Nanobody mutations against an archaeal DUF2110 family protein

Target, a DUF2110 family protein from Archaea (possibly a single domain): MTSNQYVAIAWEGSREESLPLQAILRTEGYVFTVEENEDFISIEVQIENESIRQLRDDVDALLVHFSSLED

Starting nanobody, numbered sequentially along its chain: QVQLAESGGGLVQAGGSLRLSCAASGRTDSISSMGWFRQAPGKERDFVAGIRLASGSTYYADSVKGRFTITRDNYKNTLYLQMDSLKPEDTAVYYCKGKVPLPFPKVVLIVWGQGTLVTVSS

In silico complex, binder last:
Amino acid sequence: MTSNQYVAIAWEGSREESLPLQAILRTEGYVFTVEENEDFISIEVQIENESIRQLRDDVDALLVHFSSLED
Amino acid sequence: QVQLAESGGGLVQAGGSLRLSCAASGRTDSISSMGWFRQAPGKERDFVAGIRLASGSTYYADSVKGRFTITRDNYKNTLYLQMDSLKPEDTAVYYCKGKVPLPFPKVVLIVWGQGTLVTVSS
Repeated sequence: MTSNQYVAIAWEGSREESLPLQAILRTEGYVFTVEENEDFISIEVQIENESIRQLRDDVDALLVHFSSLED
Repeated sequence: QVQLAESGGGLVQAGGSLRLSCAASGRTDSISSMGWFRQAPGKERDFVAGIRLASGSTYYADSVKGRFTITRDNYKNTLYLQMDSLKPEDTAVYYCKGKVPLPFPKVVLIVWGQGTLVTVSS
């Protein structure tokens, strides 16, 4: 049968905007990598779960963290 | 959904050439950029080359500049990596990556292929 389901979602923006996001991701225990391009930074978050339904819920929670930067 | 499938890997002698293909299927019109990454045994996955589909702008890691060429066939939704002057250090599993914008500011979905093994013998 199928193994774990995987999703990777990236946020792309400025280095300064990324600092509070990186702090949240570290505090919440996400597995993520930081890729710096010439003009922007890309933060790639990797999410894994055994079911597609639970994976979707985990993605929704992550998207809430992304939207919290819109103060 | 978008799926990516790599092919074209194999065994080649140093100084030789290979061409990798990455076939995109599903909602391929939603892809904003594509690229190639590679992972050697015991190492992290490293960037090799990328292309932004709207502009056609291409980007290369310093280690492959002048030896590798990324191209895309817009009609076949296929990404290519032409690898020339191959070195044993190029031995790795090569992965195709795609970015699909989500309806959230600054957020994209990352899609990976399964990988294709390239072995360069000395």

All structures and binding effects described here are predicted by computation rather than measured in a laboratory.

Round 1. What happens to binding in the K97N variant? Prediction: It likely falls sharply relative to the starting nanobody, which remains the baseline, the design to beat. K97, in the binder's CDR3 loop, forms a salt bridge with E44 on a target strand. With N97, no reliable bound arrangement emerges. Asparagine is shorter and uncharged, so the loss of that charge pair is a plausible cause.

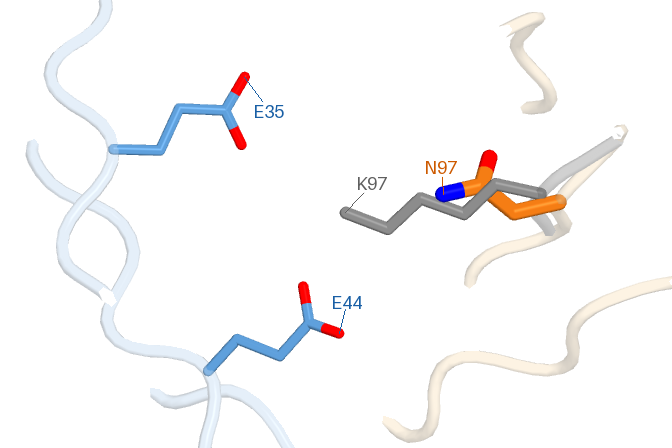
K97N overlaid on the earlier pose near target E35 and E44, with the old side chain gray, the new one orange and target residues blue. Each close-up shows one of several predicted models, with close polar atoms joined by dashes; the description keeps to bonds found in a majority of the models.

Round 2. Give a verdict on K106H with I110F: tighter, looser, or same binding? Prediction: Much looser, so both are dropped. In CDR3, K106 rests against target W11 and E12, hydrogen-bonds to E12 backbone to backbone, and pairs with E17. I110 makes a similar backbone bond to target A8 and nestles against A8, I9, A10 and E44. The variant has no dependable pose. Lost charge or added bulk could be responsible.

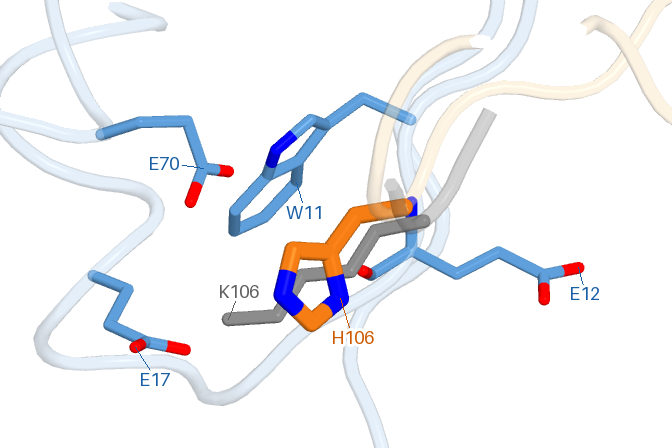
K106H beside target W11, E12, E17 and E70.

Round 3. Can K99R with K106G be regarded as beneficial for engagement of the target? Prediction: No, the pair is highly detrimental, and the baseline stands. Binder K99, also in CDR3, forms a salt bridge with target E12. Arginine preserves its charge, whereas glycine at 106 leaves nothing to reach target E17. No convincing complex is modelled, and this round cannot apportion the blame.

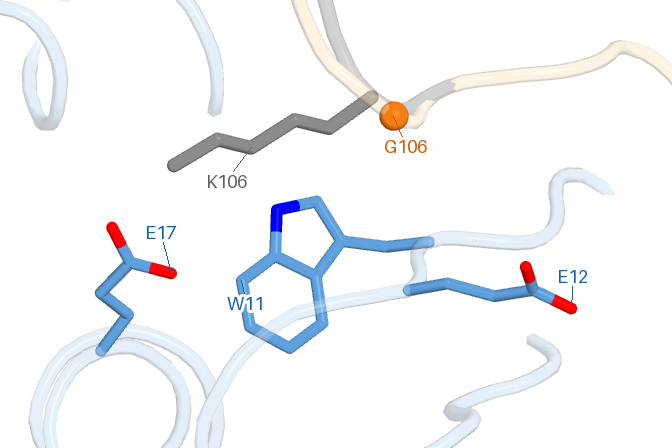
K106G beside target W11, E12 and E17.

Round 4. What happens to binding with L102M and I110T? Prediction: It likely drops steeply, and neither is kept. In CDR3, L102 only grazes target I9, while I110 lies snugly along the same strand. The variant finds no trustworthy pose. Smaller, polar threonine may suit that largely nonpolar surface poorly, but the methionine could also contribute.

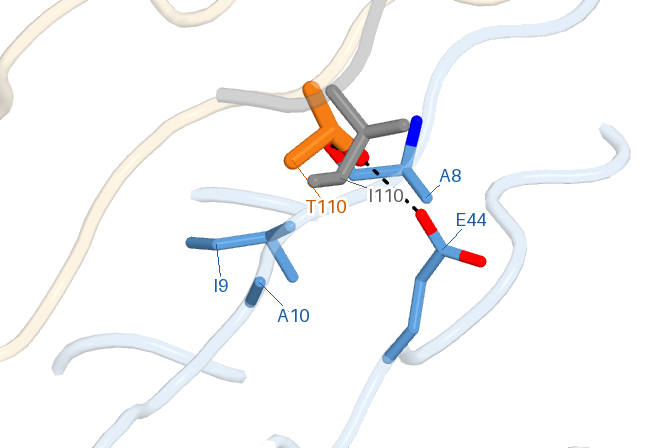
I110T beside target A8, I9, A10 and E44.

Round 5. Give a verdict on K106R: tighter, looser, or same binding? Prediction: Tighter, and this becomes the baseline. Arginine retains lysine's contacts with target W11, E12 and E17 and adds a salt bridge to E70. Its broad, positively charged tip can apparently serve both helical glutamates, E17 and E70, at once.

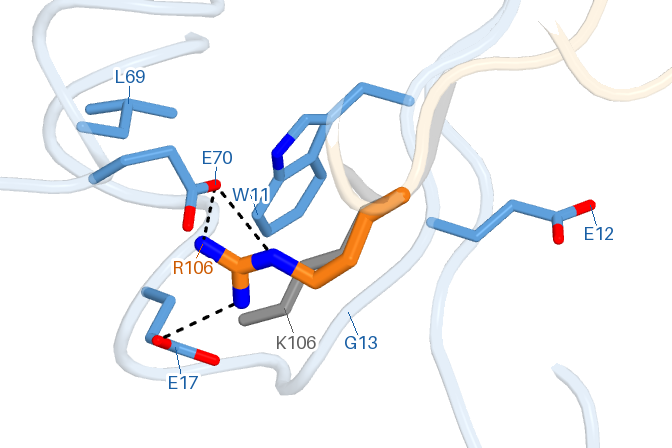
K106R among target W11, E12, E17 and E70.

Round 6. Can A54S be regarded as beneficial for engagement of the target? Prediction: No, it is essentially inconsequential and is not adopted. Position 54 lies in the binder's CDR2, and neither alanine nor serine makes lasting contact with the target. The added hydroxyl presumably has no partner there.

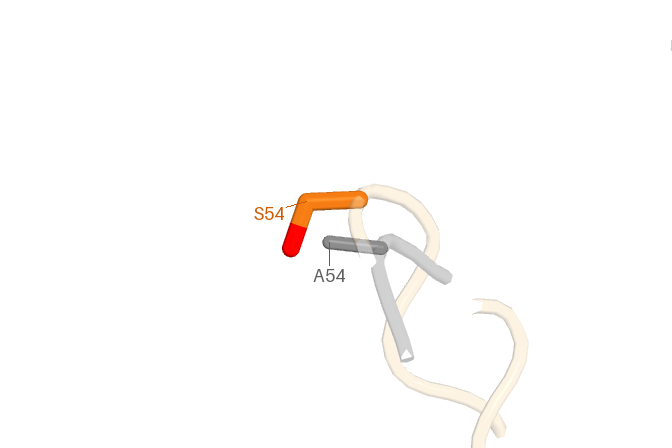
A54S, with no target residue near enough to be drawn.

Round 7. What happens to binding in the R106G variant? Prediction: It likely goes down a long way, so R106 stays. Glycine removes the side chain that lies against target W11 and E12 and bridges E17 and E70, and no reliable pose remains. Because this mutation comes alone, it suggests that K106G could have been enough to cause the loss in round 3.

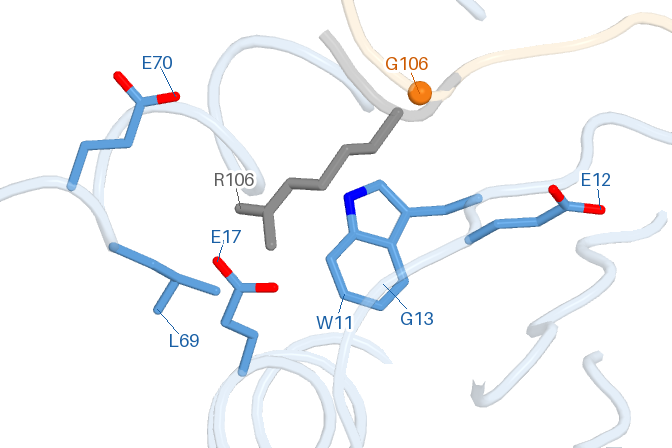
R106G near target W11, E12, E17 and E70.

Round 8. Give a verdict on F104H: tighter, looser, or same binding? Prediction: Looser, and the baseline keeps F104. This CDR3 phenylalanine leans on L63 in a target helix. Histidine still touches L63 and even gains a hydrogen bond to target S67. That bond seemingly fails to compensate for putting a smaller, more polar ring against a leucine.

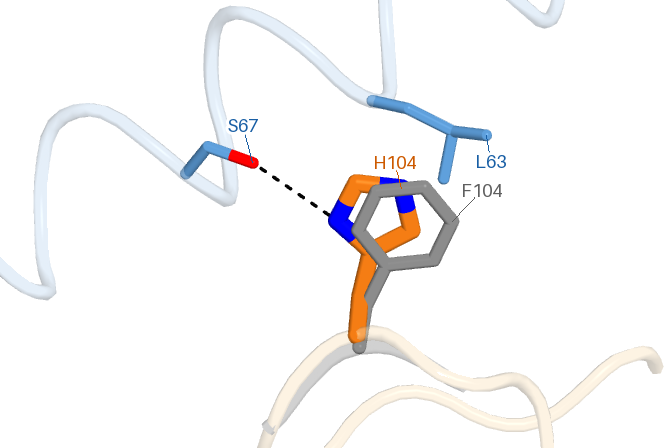
F104H beside target L63 and S67.

Round 9. Can P105K with R106N be regarded as beneficial for engagement of the target? Prediction: No, the pair is detrimental and is discarded. In CDR3, P105 sits against target E70. Its replacement, K105, instead takes over the salt bridge to E17, while N106 hydrogen-bonds to the E12 backbone but loses arginine's packing and charge pairs. Binder L109 gains contact with target V7, but K97 parts from target E44 and I110 from target I9. Moving the charge along the loop appears to be an incomplete substitute.

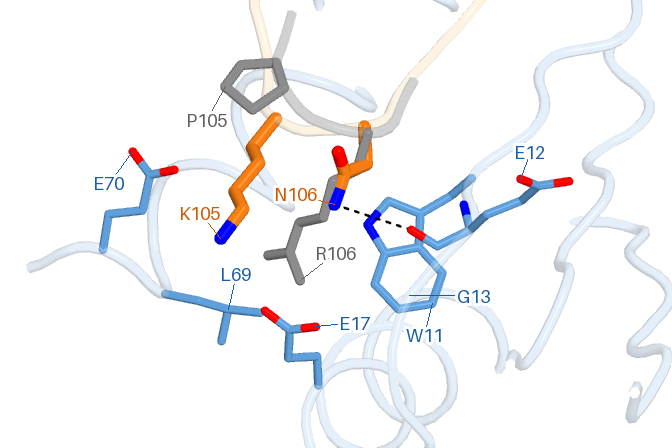
P105K and R106N near target W11, E12, E17 and E70.

Round 10. What happens to binding in the L102V variant? Prediction: It likely falls sharply, so L102 is retained. Leucine's light touch on target I9 disappears with valine, the binder shifts position, and its I110 also loses contact with I9. So faint an original contact hardly explains so large an effect. Leucine may help hold CDR3 in shape.

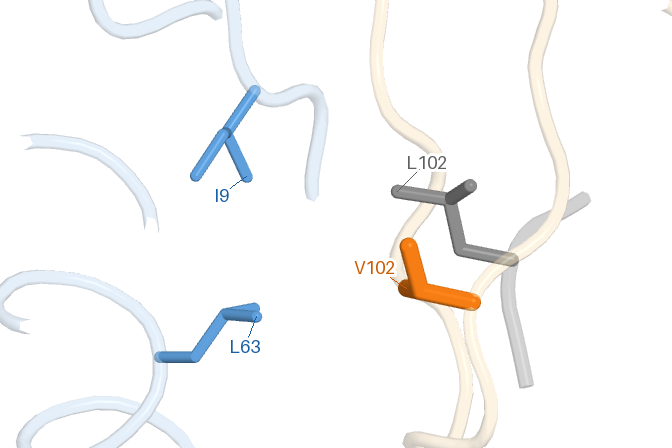
L102V near target I9 and L63.

Round 11. Give a verdict on L102E with R106K: tighter, looser, or same binding? Prediction: Much looser, leaving the baseline unchanged. No credible pose is found. Lysine gives up the arginine that reaches target E70, but the starting nanobody docks with lysine there, and this variant differs from it only by L102E. That implicates the glutamate, perhaps because a negative charge is unwelcome beside nonpolar I9 on an already acidic target.

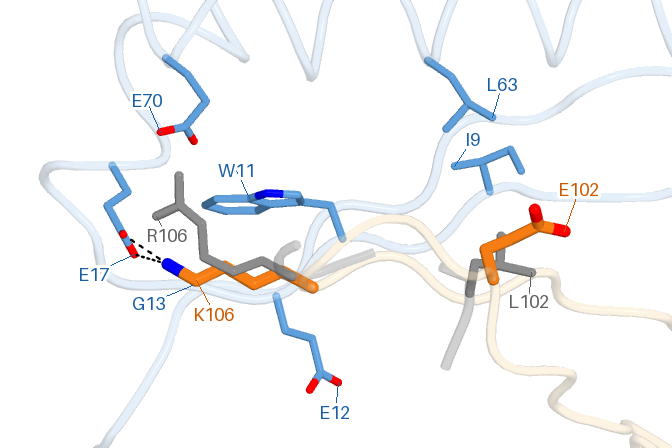
L102E and R106K near target I9, E17, L63 and E70.

Round 12. Can V108L with L109E be regarded as beneficial for engagement of the target? Prediction: Yes, the pair is beneficial, and both join K106R in the baseline. In CDR3, L108 keeps valine's backbone hydrogen bond and packing with target A10 and extends to E12. Position 109 remains peripheral, brushing target A8 and I9 but no longer V7. In CDR2, R52 gains a salt bridge to target E12, and Y59 settles against target D39 with a hydrogen bond. Leucine's longer reach may help, but neither mutation is tested alone.

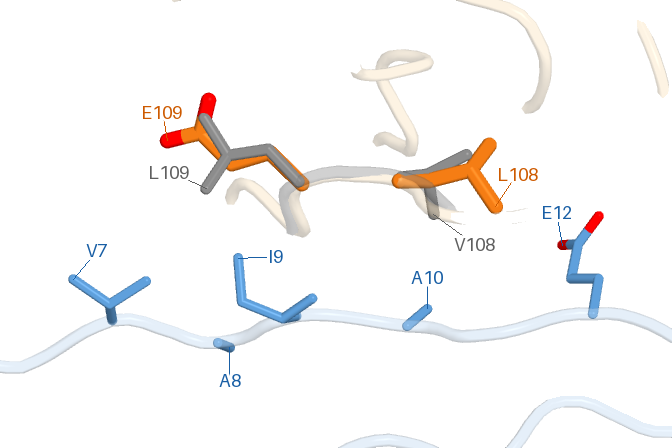
V108L and L109E along target V7, A8, I9, A10 and E12.

Round 13. What happens to binding in the L108P variant? Prediction: It likely drops steeply, and L108 stays. Leucine lies against target A10 and E12 and pairs its backbone with A10. The proline variant has no dependable pose. Proline lacks a backbone amide hydrogen and fits poorly within strands, so it probably disrupts this pairing.

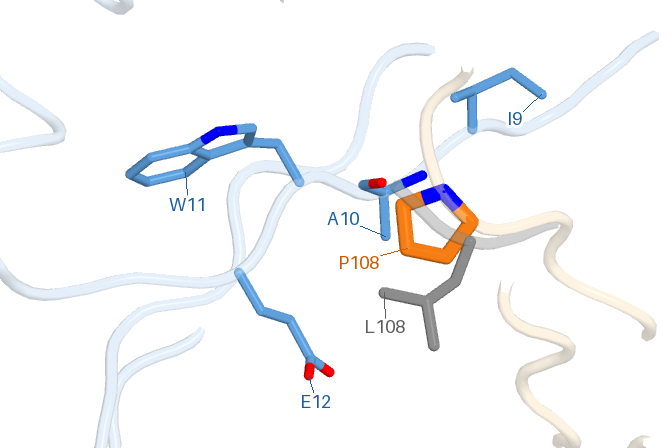
L108P overlaid on the earlier pose beside target I9, A10, W11 and E12.

Round 14. Give a verdict on R106W: tighter, looser, or same binding? Prediction: Much looser, so arginine remains. No convincing complex is modelled. Tryptophan offers plenty of surface for packing near target W11, but its rigid, neutral ring cannot form arginine's salt bridges with E17 and E70. Size alone does not seem to satisfy this site.

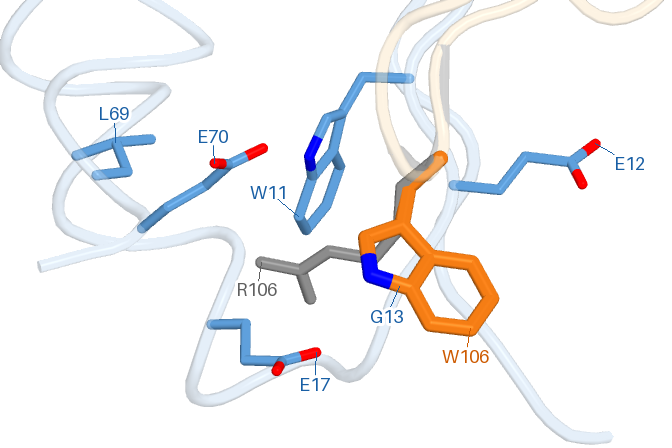
R106W among target W11, E12, E17 and E70.

Round 15. Can F104W be regarded as beneficial for engagement of the target? Prediction: No, it makes little difference, and F104 is kept. Tryptophan rests on target L63 as phenylalanine does. Together with round 8, this suggests that the site prefers a hydrophobic ring and tolerates extra bulk without rewarding it.

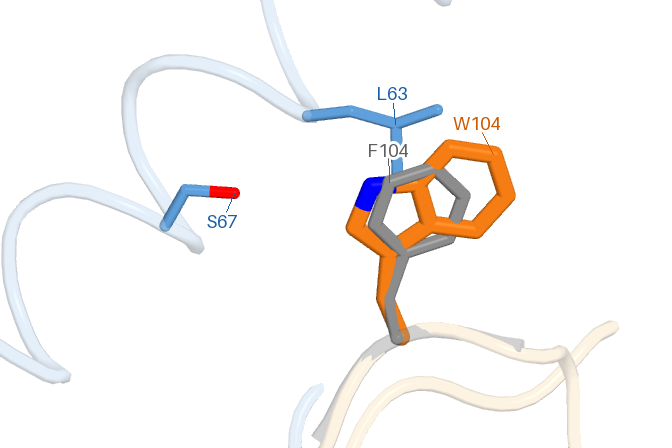
F104W beside target L63 and S67.

Round 16. What happens to binding with P105Y and V107H? Prediction: It likely goes down a long way, and both are dropped. In the baseline CDR3, P105 and V107 sit against target helix residues E70 and F66, respectively. The variant yields no trustworthy pose. Losing proline's rigidity or crowding F66 with a polar ring could each be responsible.

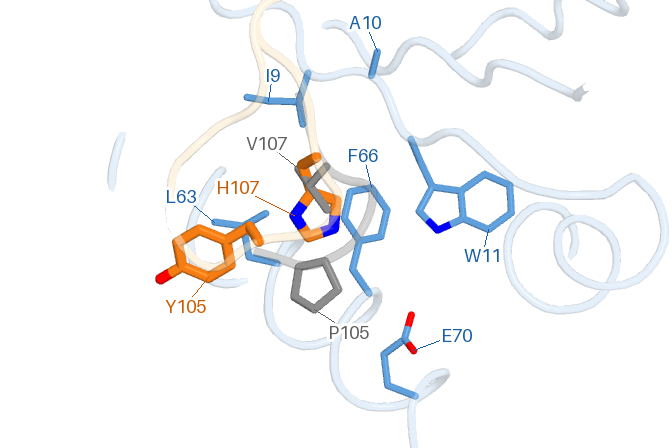
P105Y and V107H near target W11, L63, F66 and E70.

Round 17. Give a verdict on R106G in the baseline that now carries L108 and E109: tighter, looser, or same binding? Prediction: Much looser, and R106 is retained. This time a pose is modelled, but G106 keeps only the backbone hydrogen bond to target E12. Binder Y59 also lets go of target D39, and binder K97 loses a baseline salt bridge to target E35. The arginine side chain thus appears to support contacts beyond its own.

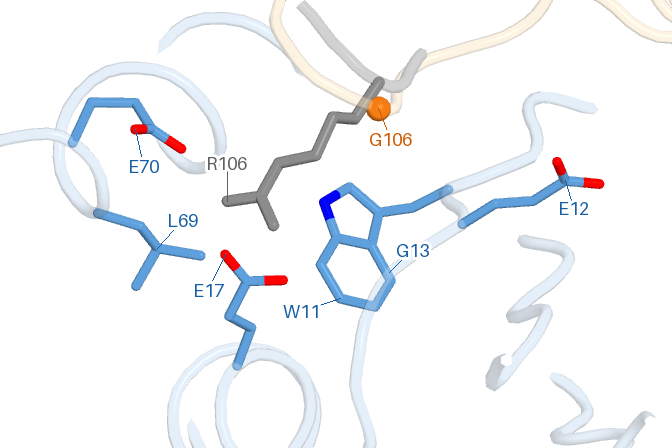
R106G near target W11, E12, E17 and E70.

The best design overall comes from round 12 and carries K106R, V108L and L109E. It is predicted to bind far better than the starting nanobody, with moderate confidence in the modelled interface.

Final nanobody: QVQLAESGGGLVQAGGSLRLSCAASGRTDSISSMGWFRQAPGKERDFVAGIRLASGSTYYADSVKGRFTITRDNYKNTLYLQMDSLKPEDTAVYYCKGKVPLPFPRVLEIVWGQGTLVTVSS

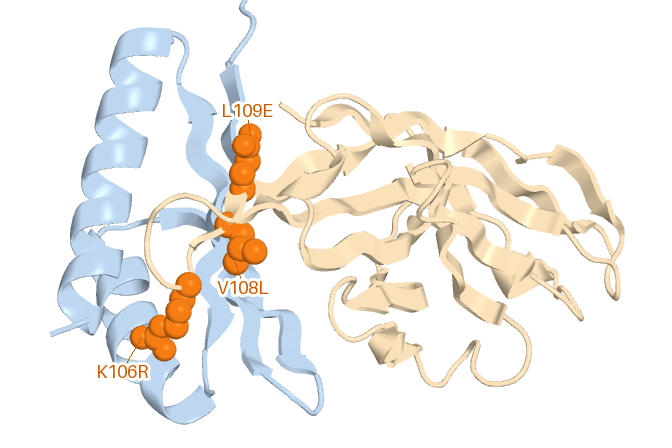
The final complex, with the target pale blue, the binder pale orange and the side chains that differ from the start shown as orange spheres.

For this target, the predictions favor a CDR3 that pairs with an exposed strand and surrounds it with positive charge. Binder positions 106, 108 and 110 make backbone hydrogen bonds to target E12, A10 and A8. Arginine does best at 106, where it spans target E17 and E70. Binder K97 and K99 both meet target E35 and E44, with K99 also reaching E12 and S42. From CDR2, R52 engages target E12 and F40, and Y59 engages D39.

Nonpolar side chains complete the modelled interface: phenylalanine or tryptophan at binder 104 against target L63, leucine at 108 and isoleucine at 110 along the strand, and P105 and V107 against target E70 and F66. Apart from 104, these are only varied in pairs or to proline, so their exact needs are less certain. Leucine is worth keeping at 102 despite its slight contact, and glutamate is accommodated at 109. The predictions argue against removing the charge at binder 97 or 106, placing proline at 108 or histidine at 104, and shortening or acidifying 102.